# A minibinder against a Rhodobacterales metal-binding protein

The starting design is a 78-residue minibinder that rests a helix across the strands of its target, a metal-binding protein from Rhodobacterales.

Target: MGDRITVCATCREGAGRALADHLREKGVAVRLVECLNACSAPLALAVTGEGKATYLFTGVDPEAQAEEVVAFAALYRDAPRGEVADARPCGNLRFCLRGRIPA

Starting design: MKLKKRFKIFKMLARIMLLPGAIDPNGYKEAPFYLFDDDEPGPVGRMRIENGKVILFIDDDDRERIFTYSLKEFLAMN

Backbone model:
Amino acid sequence: MGDRITVCATCREGAGRALADHLREKGVAVRLVECLNACSAPLALAVTGEGKATYLFTGVDPEAQAEEVVAFAALYRDAPRGEVADARPCGNLRFCLRGRIPA
Amino acid sequence: MKLKKRFKIFKMLARIMLLPGAIDPNGYKEAPFYLFDDDEPGPVGRMRIENGKVILFIDDDDRERIFTYSLKEFLAMN
């Protein structure tokens, strides 16, 4: 199983579901989970793939930044082992980065 | 980065590590986690998950602090 974005929508479930639907429409594998109890920084999402780096973003605006998330998914897909060297094409999403686990 | 904020990020990463098919938590016994703040890259943290426990290694100024929890307890924290 390849790349997947996990959207944590604990405090913003409707908006998280809309983001997930949009990402699926663009061909991104997505799941919705109730994986965080941190309502102070909604929306949270994680980008993972087998044998690849893991990225955690919080404070993502699911409406204004949906295309930035799509752009990151593409960079991640194309990057060796998901290690995105330059996230500037994703605009302000890079400022939502909170954690990274190297491949 | 404040200690509370680091714990929140570690908790999120731990939950992600435990999702089916996301990450193999046994492969990250002492893996470094790069933590980030809005206005700058944050410190590197370390987290070990084994035998149903979570051990956090957190740099606090010029010293390393070690926190140990059962995994169940850690994921249940607010």

The binder's helix covers target Leu36, Ala46, Leu56 and Ile101, while its first strand makes backbone hydrogen bonds with target Arg98 and Arg100. Each round tests swaps on the template, the best design so far. All structures and binding outcomes here are computer predictions, not measurements.

## The strand and the helix ends

Problem 1: Binder Pro32, just before the strand, grazes target Arg100, Ile101 and Pro102. What does p.Pro32Tyr do?

Solution: Predicted affinity decreases. The pose shifts: Tyr32 takes over the backbone bond to target Arg100, and binder Tyr34 pairs with target Arg98 instead. This slipped register probably fits less well.

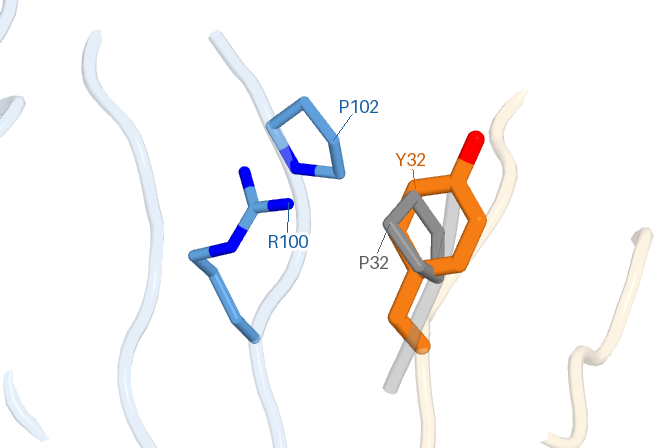
The p.Pro32Tyr swap near target Arg100 and Pro102 (blue), with the old side chain (gray) overlaid on the pose of the new (orange). Dashes in these pictures mark polar contacts in a single prediction; some don't hold up in repeat predictions, and the text doesn't count them.

Problem 2: In the binder's helix, Pro20 hydrogen-bonds through its backbone to target Arg31. How does p.Pro20Glu fare?

Solution: It ranks better and becomes the template. In a shifted pose, Glu20 forms salt bridges with target Arg4 and Arg31, hydrogen-bonds to Thr6 and touches Thr48. An acid likely suits this basic patch.

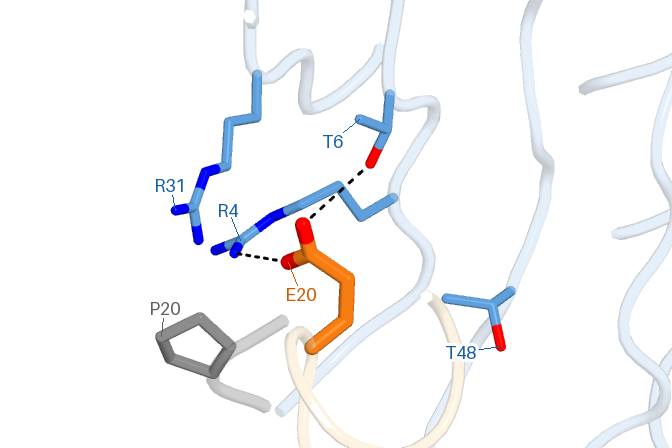
The p.Pro20Glu swap with target Arg4, Thr6, Arg31 and Thr48.

Problem 3: Binder strand residue Leu35 brushes target Arg98 and Gly99. What follows from p.Leu35Asp?

Solution: The ranking hardly moves, so Leu35 stays. Asp35 forms a salt bridge with target Arg98, perhaps offset by losses such as the hydrogen bond from binder Glu20 to target Thr6.

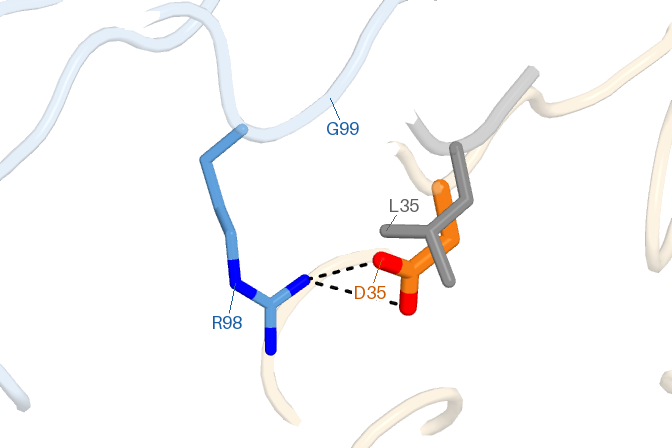
The p.Leu35Asp swap beside target Arg98 and Gly99.

Problem 4: Lys11, on the binder's helix, has no lasting target contact. Does p.Lys11Ser matter?

Solution: Predicted affinity is about level, and the template stands. Serine also finds no partner, which probably explains the indifference.

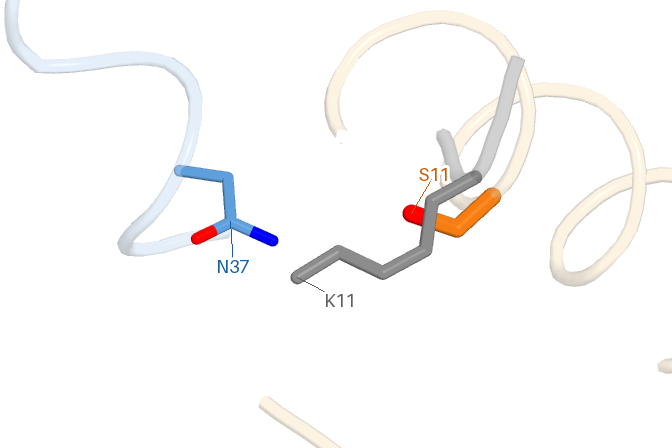
The p.Lys11Ser swap near target Asn37.

## Around target Arg98 and Asn37

Problem 5: Binder Ile9 reaches from the helix to target Leu56 and Arg98. What happens with p.Ile9Glu?

Solution: The design ranks worse. Glu9 forms a salt bridge with target Arg98 but leaves Leu56, and other helix contacts slip. The charge pair may not repay the lost nonpolar packing.

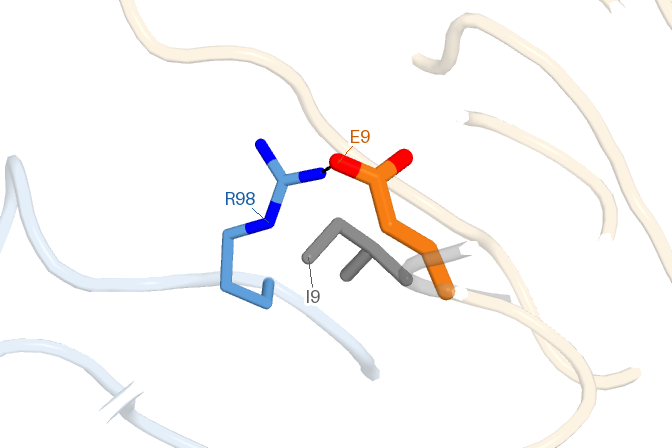
An overlay of p.Ile9Glu at target Arg98.

Problem 6: Binder loop residue Asp38 starts out paired with target Arg98, but has no stable partner in this template. What about p.Asp38Pro?

Solution: Predicted affinity increases, and the swap is kept. Pro38 makes no stable contact either, though binder Ala22 now meets target Thr48 and binder Phe36 meets target Tyr55. Proline may act indirectly by stiffening the loop.

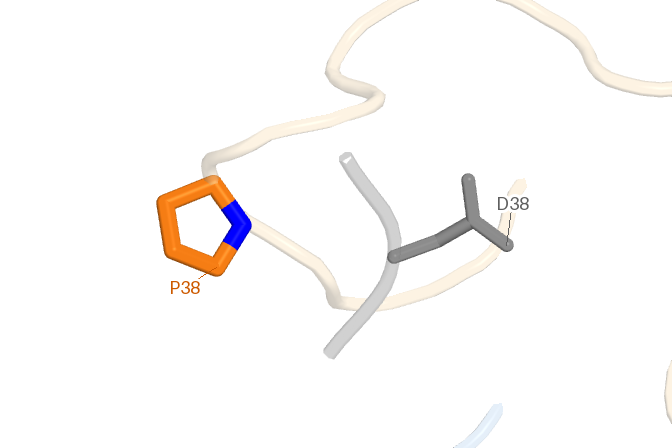
An overlay of p.Asp38Pro, with no target residue near enough to draw.

Problem 7: Binder Lys8, in the helix, hydrogen-bonds to the backbone of target Asn37; binder Phe33, in the strand, skims target Arg100 and Ile101. How does p.Lys8Arg/p.Phe33Ala rank?

Solution: It ranks better, and both swaps carry forward. Arg8 only grazes target Asn37 and Cys39, while Ala33 settles against target Ile101. Binder Ala31 and Pro38 now reach target Pro102 and Arg98, respectively. A smaller side chain may let the strand sit closer, but neither swap is tested alone.

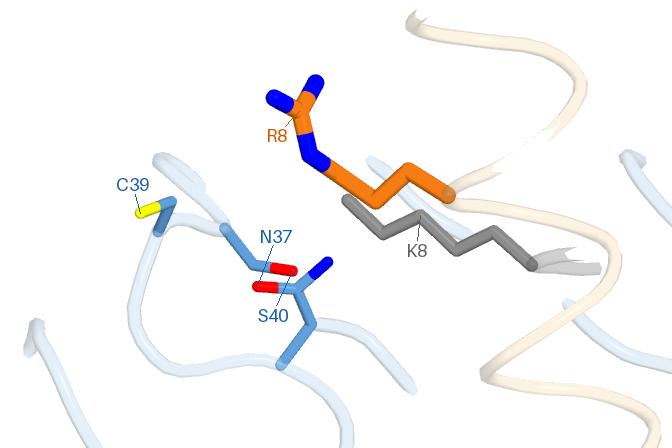
The p.Lys8Arg swap near target Asn37, Cys39 and Ser40.

## The middle of the helix

Problem 8: Binder Met17 lies against target Ile101. What does the aromatic ring of p.Met17Phe bring?

Solution: Predicted affinity decreases sharply. Phe17 still touches target Ile101, but binder Ala31 and Phe36 lose contact with target Pro102 and Arg100, respectively. The rigid ring may nudge the neighboring strand.

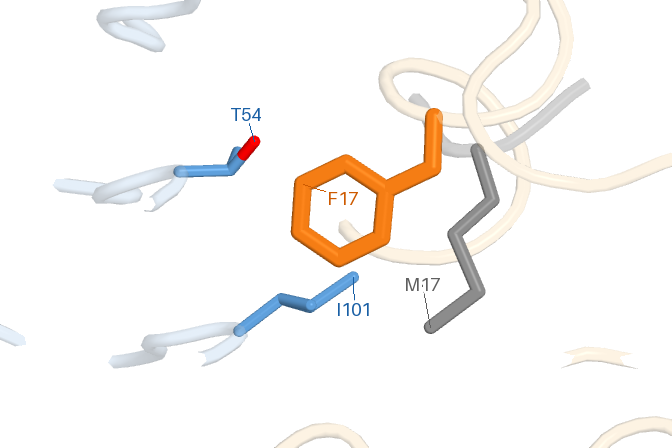
The p.Met17Phe swap with target Thr54 and Ile101.

Problem 9: At that same contact with target Ile101, how does p.Met17His compare with the template?

Solution: It ranks worse. His17 keeps the contact, but binder Ala31 and Ala33 lose theirs. Both rings seem to fit less well than flexible methionine.

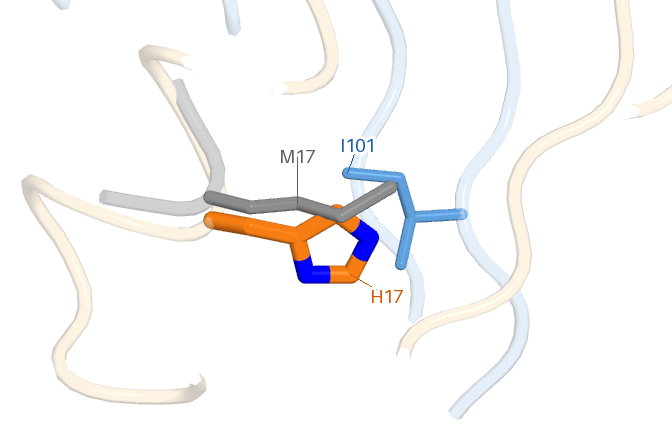
The p.Met17His swap against target Ile101.

Problem 10: Binder Ile16 sits on target Ala46 and Leu56, while binder loop residue Gly27 has no regular partner. What comes of p.Ile16Ala/p.Gly27Met?

Solution: The pair ranks far worse. Ala16 scarcely reaches target Leu36 and Ala46, and Met27 stays unengaged. A gap beneath the helix is plausible, though the swaps cannot be separated.

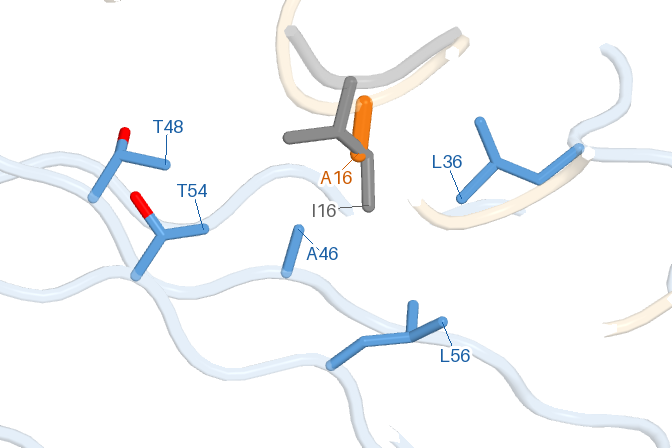
The p.Ile16Ala swap among target Leu36, Ala46 and Leu56.

Problem 11: Binder Arg15 leans on target Leu36, and binder Leu35 brushes target Arg98. Where does p.Arg15Asn/p.Leu35Gln land?

Solution: There is a large decrease in predicted affinity. Asn15 loses the contact, Gln35 remains marginal, and binder Ala31, Ala33 and Pro38 disengage. Arginine's long stem may be useful cover for target Leu36, but either swap could be responsible.

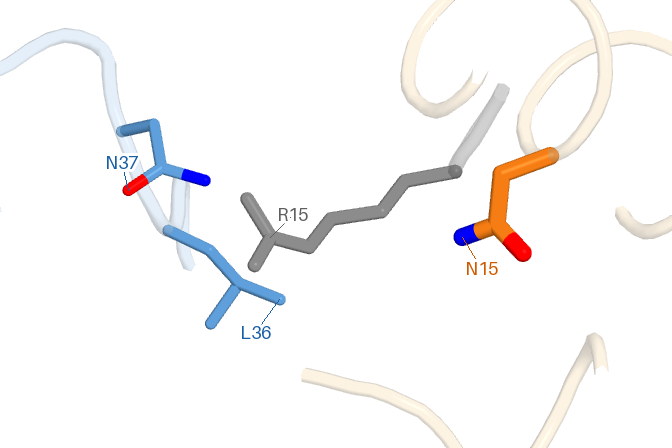
The p.Arg15Asn swap beside target Leu36 and Asn37.

Problem 12: Binder Met12 spans target Leu36 and Leu56, a turn away from binder Ile16 on target Ala46 and Leu56. What does p.Met12Ile/p.Ile16Gln do?

Solution: It ranks far worse. Ile12 retains only target Leu56, and Gln16 only target Ala46. Shorter reach and added polarity may both suit this hydrophobic patch poorly.

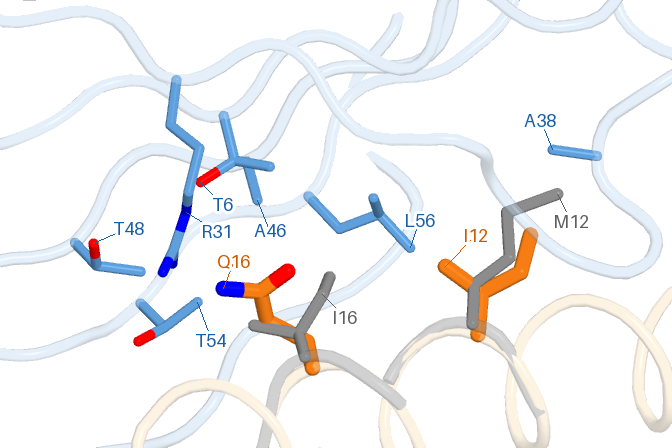
The p.Met12Ile/p.Ile16Gln swaps with target residues including Ala46 and Leu56.

Problem 13: Binder Arg8 skims target Asn37 and Cys39; binder Leu19 lightly touches target Arg31, Val33 and Leu36. How about p.Arg8Lys/p.Leu19Arg?

Solution: Predicted affinity decreases. Lys8 hydrogen-bonds to target Ser40, while Arg19 brings positive charge near target Arg31. Repulsion is a likely contributor, though it is not isolated here.

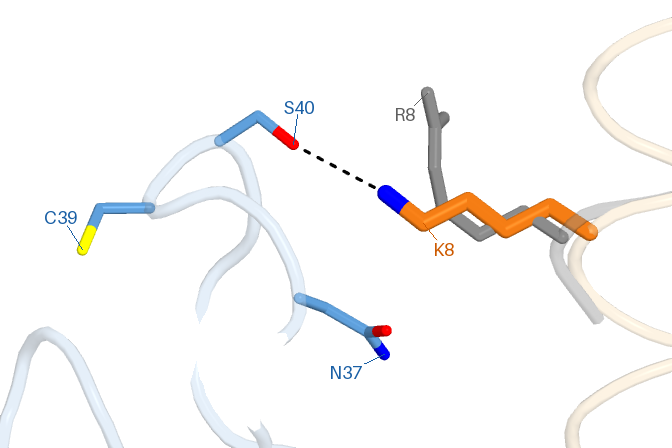
The p.Arg8Lys swap with target Asn37, Cys39 and Ser40.

Problem 14: Binder Ile16 covers target Ala46 and Leu56, and binder Pro38 rests on target Arg98. What follows from p.Ile16Ala/p.Pro38Asp?

Solution: The result ranks much worse. Ala16 just grazes target Ala46 and Thr48, and Asp38 holds no contact. Both may contribute, since this reverses round 6 and again shortens a central side chain.

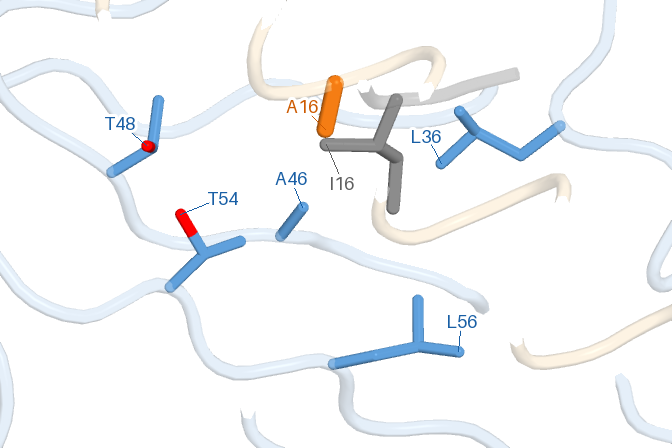
The p.Ile16Ala swap over target Ala46, Thr48 and Leu56.

## The target's arginines

Problem 15: Binder Glu20 pairs with target Arg4 and Arg31. What does reversing its charge with p.Glu20Lys do?

Solution: The variant ranks worse. Lys20 still touches target Thr48 and hydrogen-bonds to Thr54, but the salt bridges vanish, suggesting again that this patch prefers an acid.

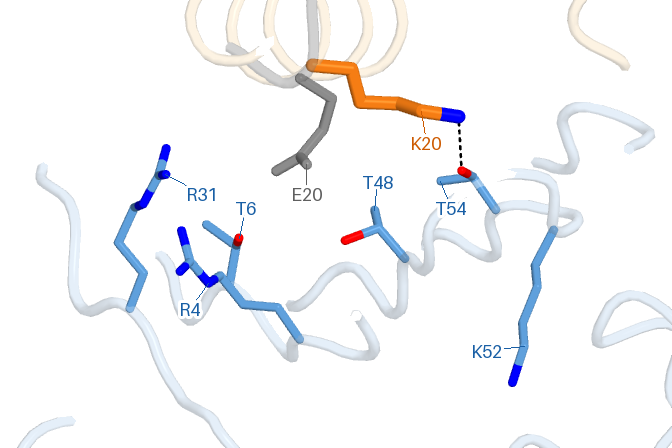
The p.Glu20Lys swap with target Arg4, Arg31, Thr48 and Thr54.

Problem 16: Binder Ile9 now rests only on target Arg98. How does p.Ile9Glu fare on this template?

Solution: Predicted affinity decreases steeply. The salt bridge forms again, but binder Leu13 loses target Leu56 and Gly99, and binder Ile16 loses target Ala46. As in round 5, glutamate appears to unsettle the helix's packing.

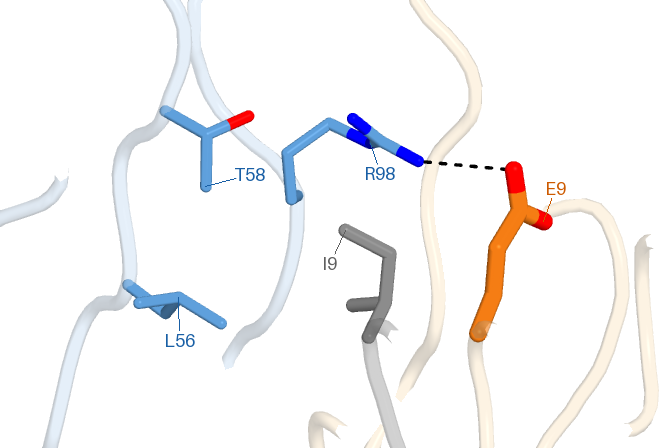
The p.Ile9Glu swap near target Leu56, Thr58 and Arg98.

Problem 17: Binder Tyr34 shares a backbone bond with target Arg100 and touches Pro102; binder Leu35 grazes target Arg98. What about p.Tyr34Phe/p.Leu35Ile?

Solution: This ranks far worse. Phe34 keeps tyrosine's contacts and Ile35 stays peripheral, though binder Ala31 leaves target Pro102. The contacts do not explain so large a drop.

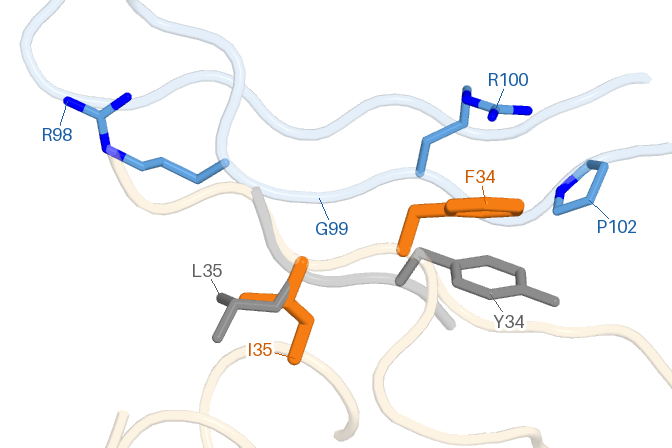
The p.Tyr34Phe/p.Leu35Ile swaps along target Arg98, Gly99, Arg100 and Pro102.

## The whole interface

The best design is that of round 7. It carries p.Lys8Arg/p.Pro20Glu/p.Phe33Ala/p.Asp38Pro, ranks far better than the start and has a confidently predicted interface.

Its sequence: MKLKKRFRIFKMLARIMLLEGAIDPNGYKEAPAYLFDPDEPGPVGRMRIENGKVILFIDDDDRERIFTYSLKEFLAMN

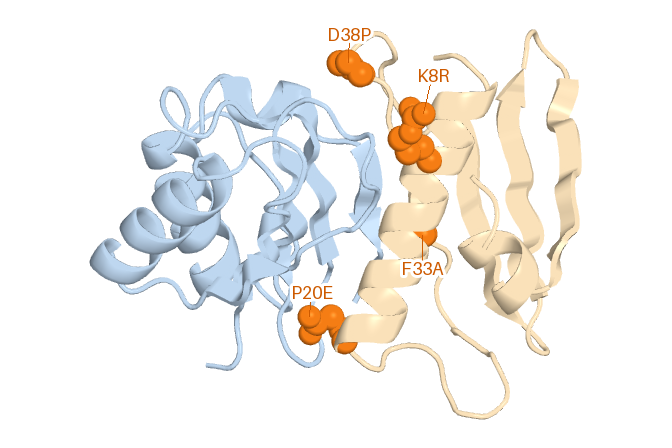
The final complex, with the target pale blue, the binder pale orange and side chains that differ from the start as orange spheres.

The predictions favor a helix with a hydrophobic face: binder Ile9, Met12, Leu13, Ile16 and flexible Met17, flanked by long Arg15, covering target Leu36, Ala46, Leu56, Arg98 and Ile101. They also favor an acid at binder position 20, facing target Arg4 and Arg31. Alongside, binder Tyr34 and Phe36 pair with the backbone of target Arg100 and Arg98. Proline is preferred at binder positions 32 and 38, as is small Ala33 when combined with Arg8.

On the binder, the predictions argue against rings at 17, glutamate at 9 and lysine at 20. Paired swaps also cast doubt on small or polar residues at 16, shorter ones at 12 and 15, positive charge at 19, and even conservative changes at 34 and 35 together.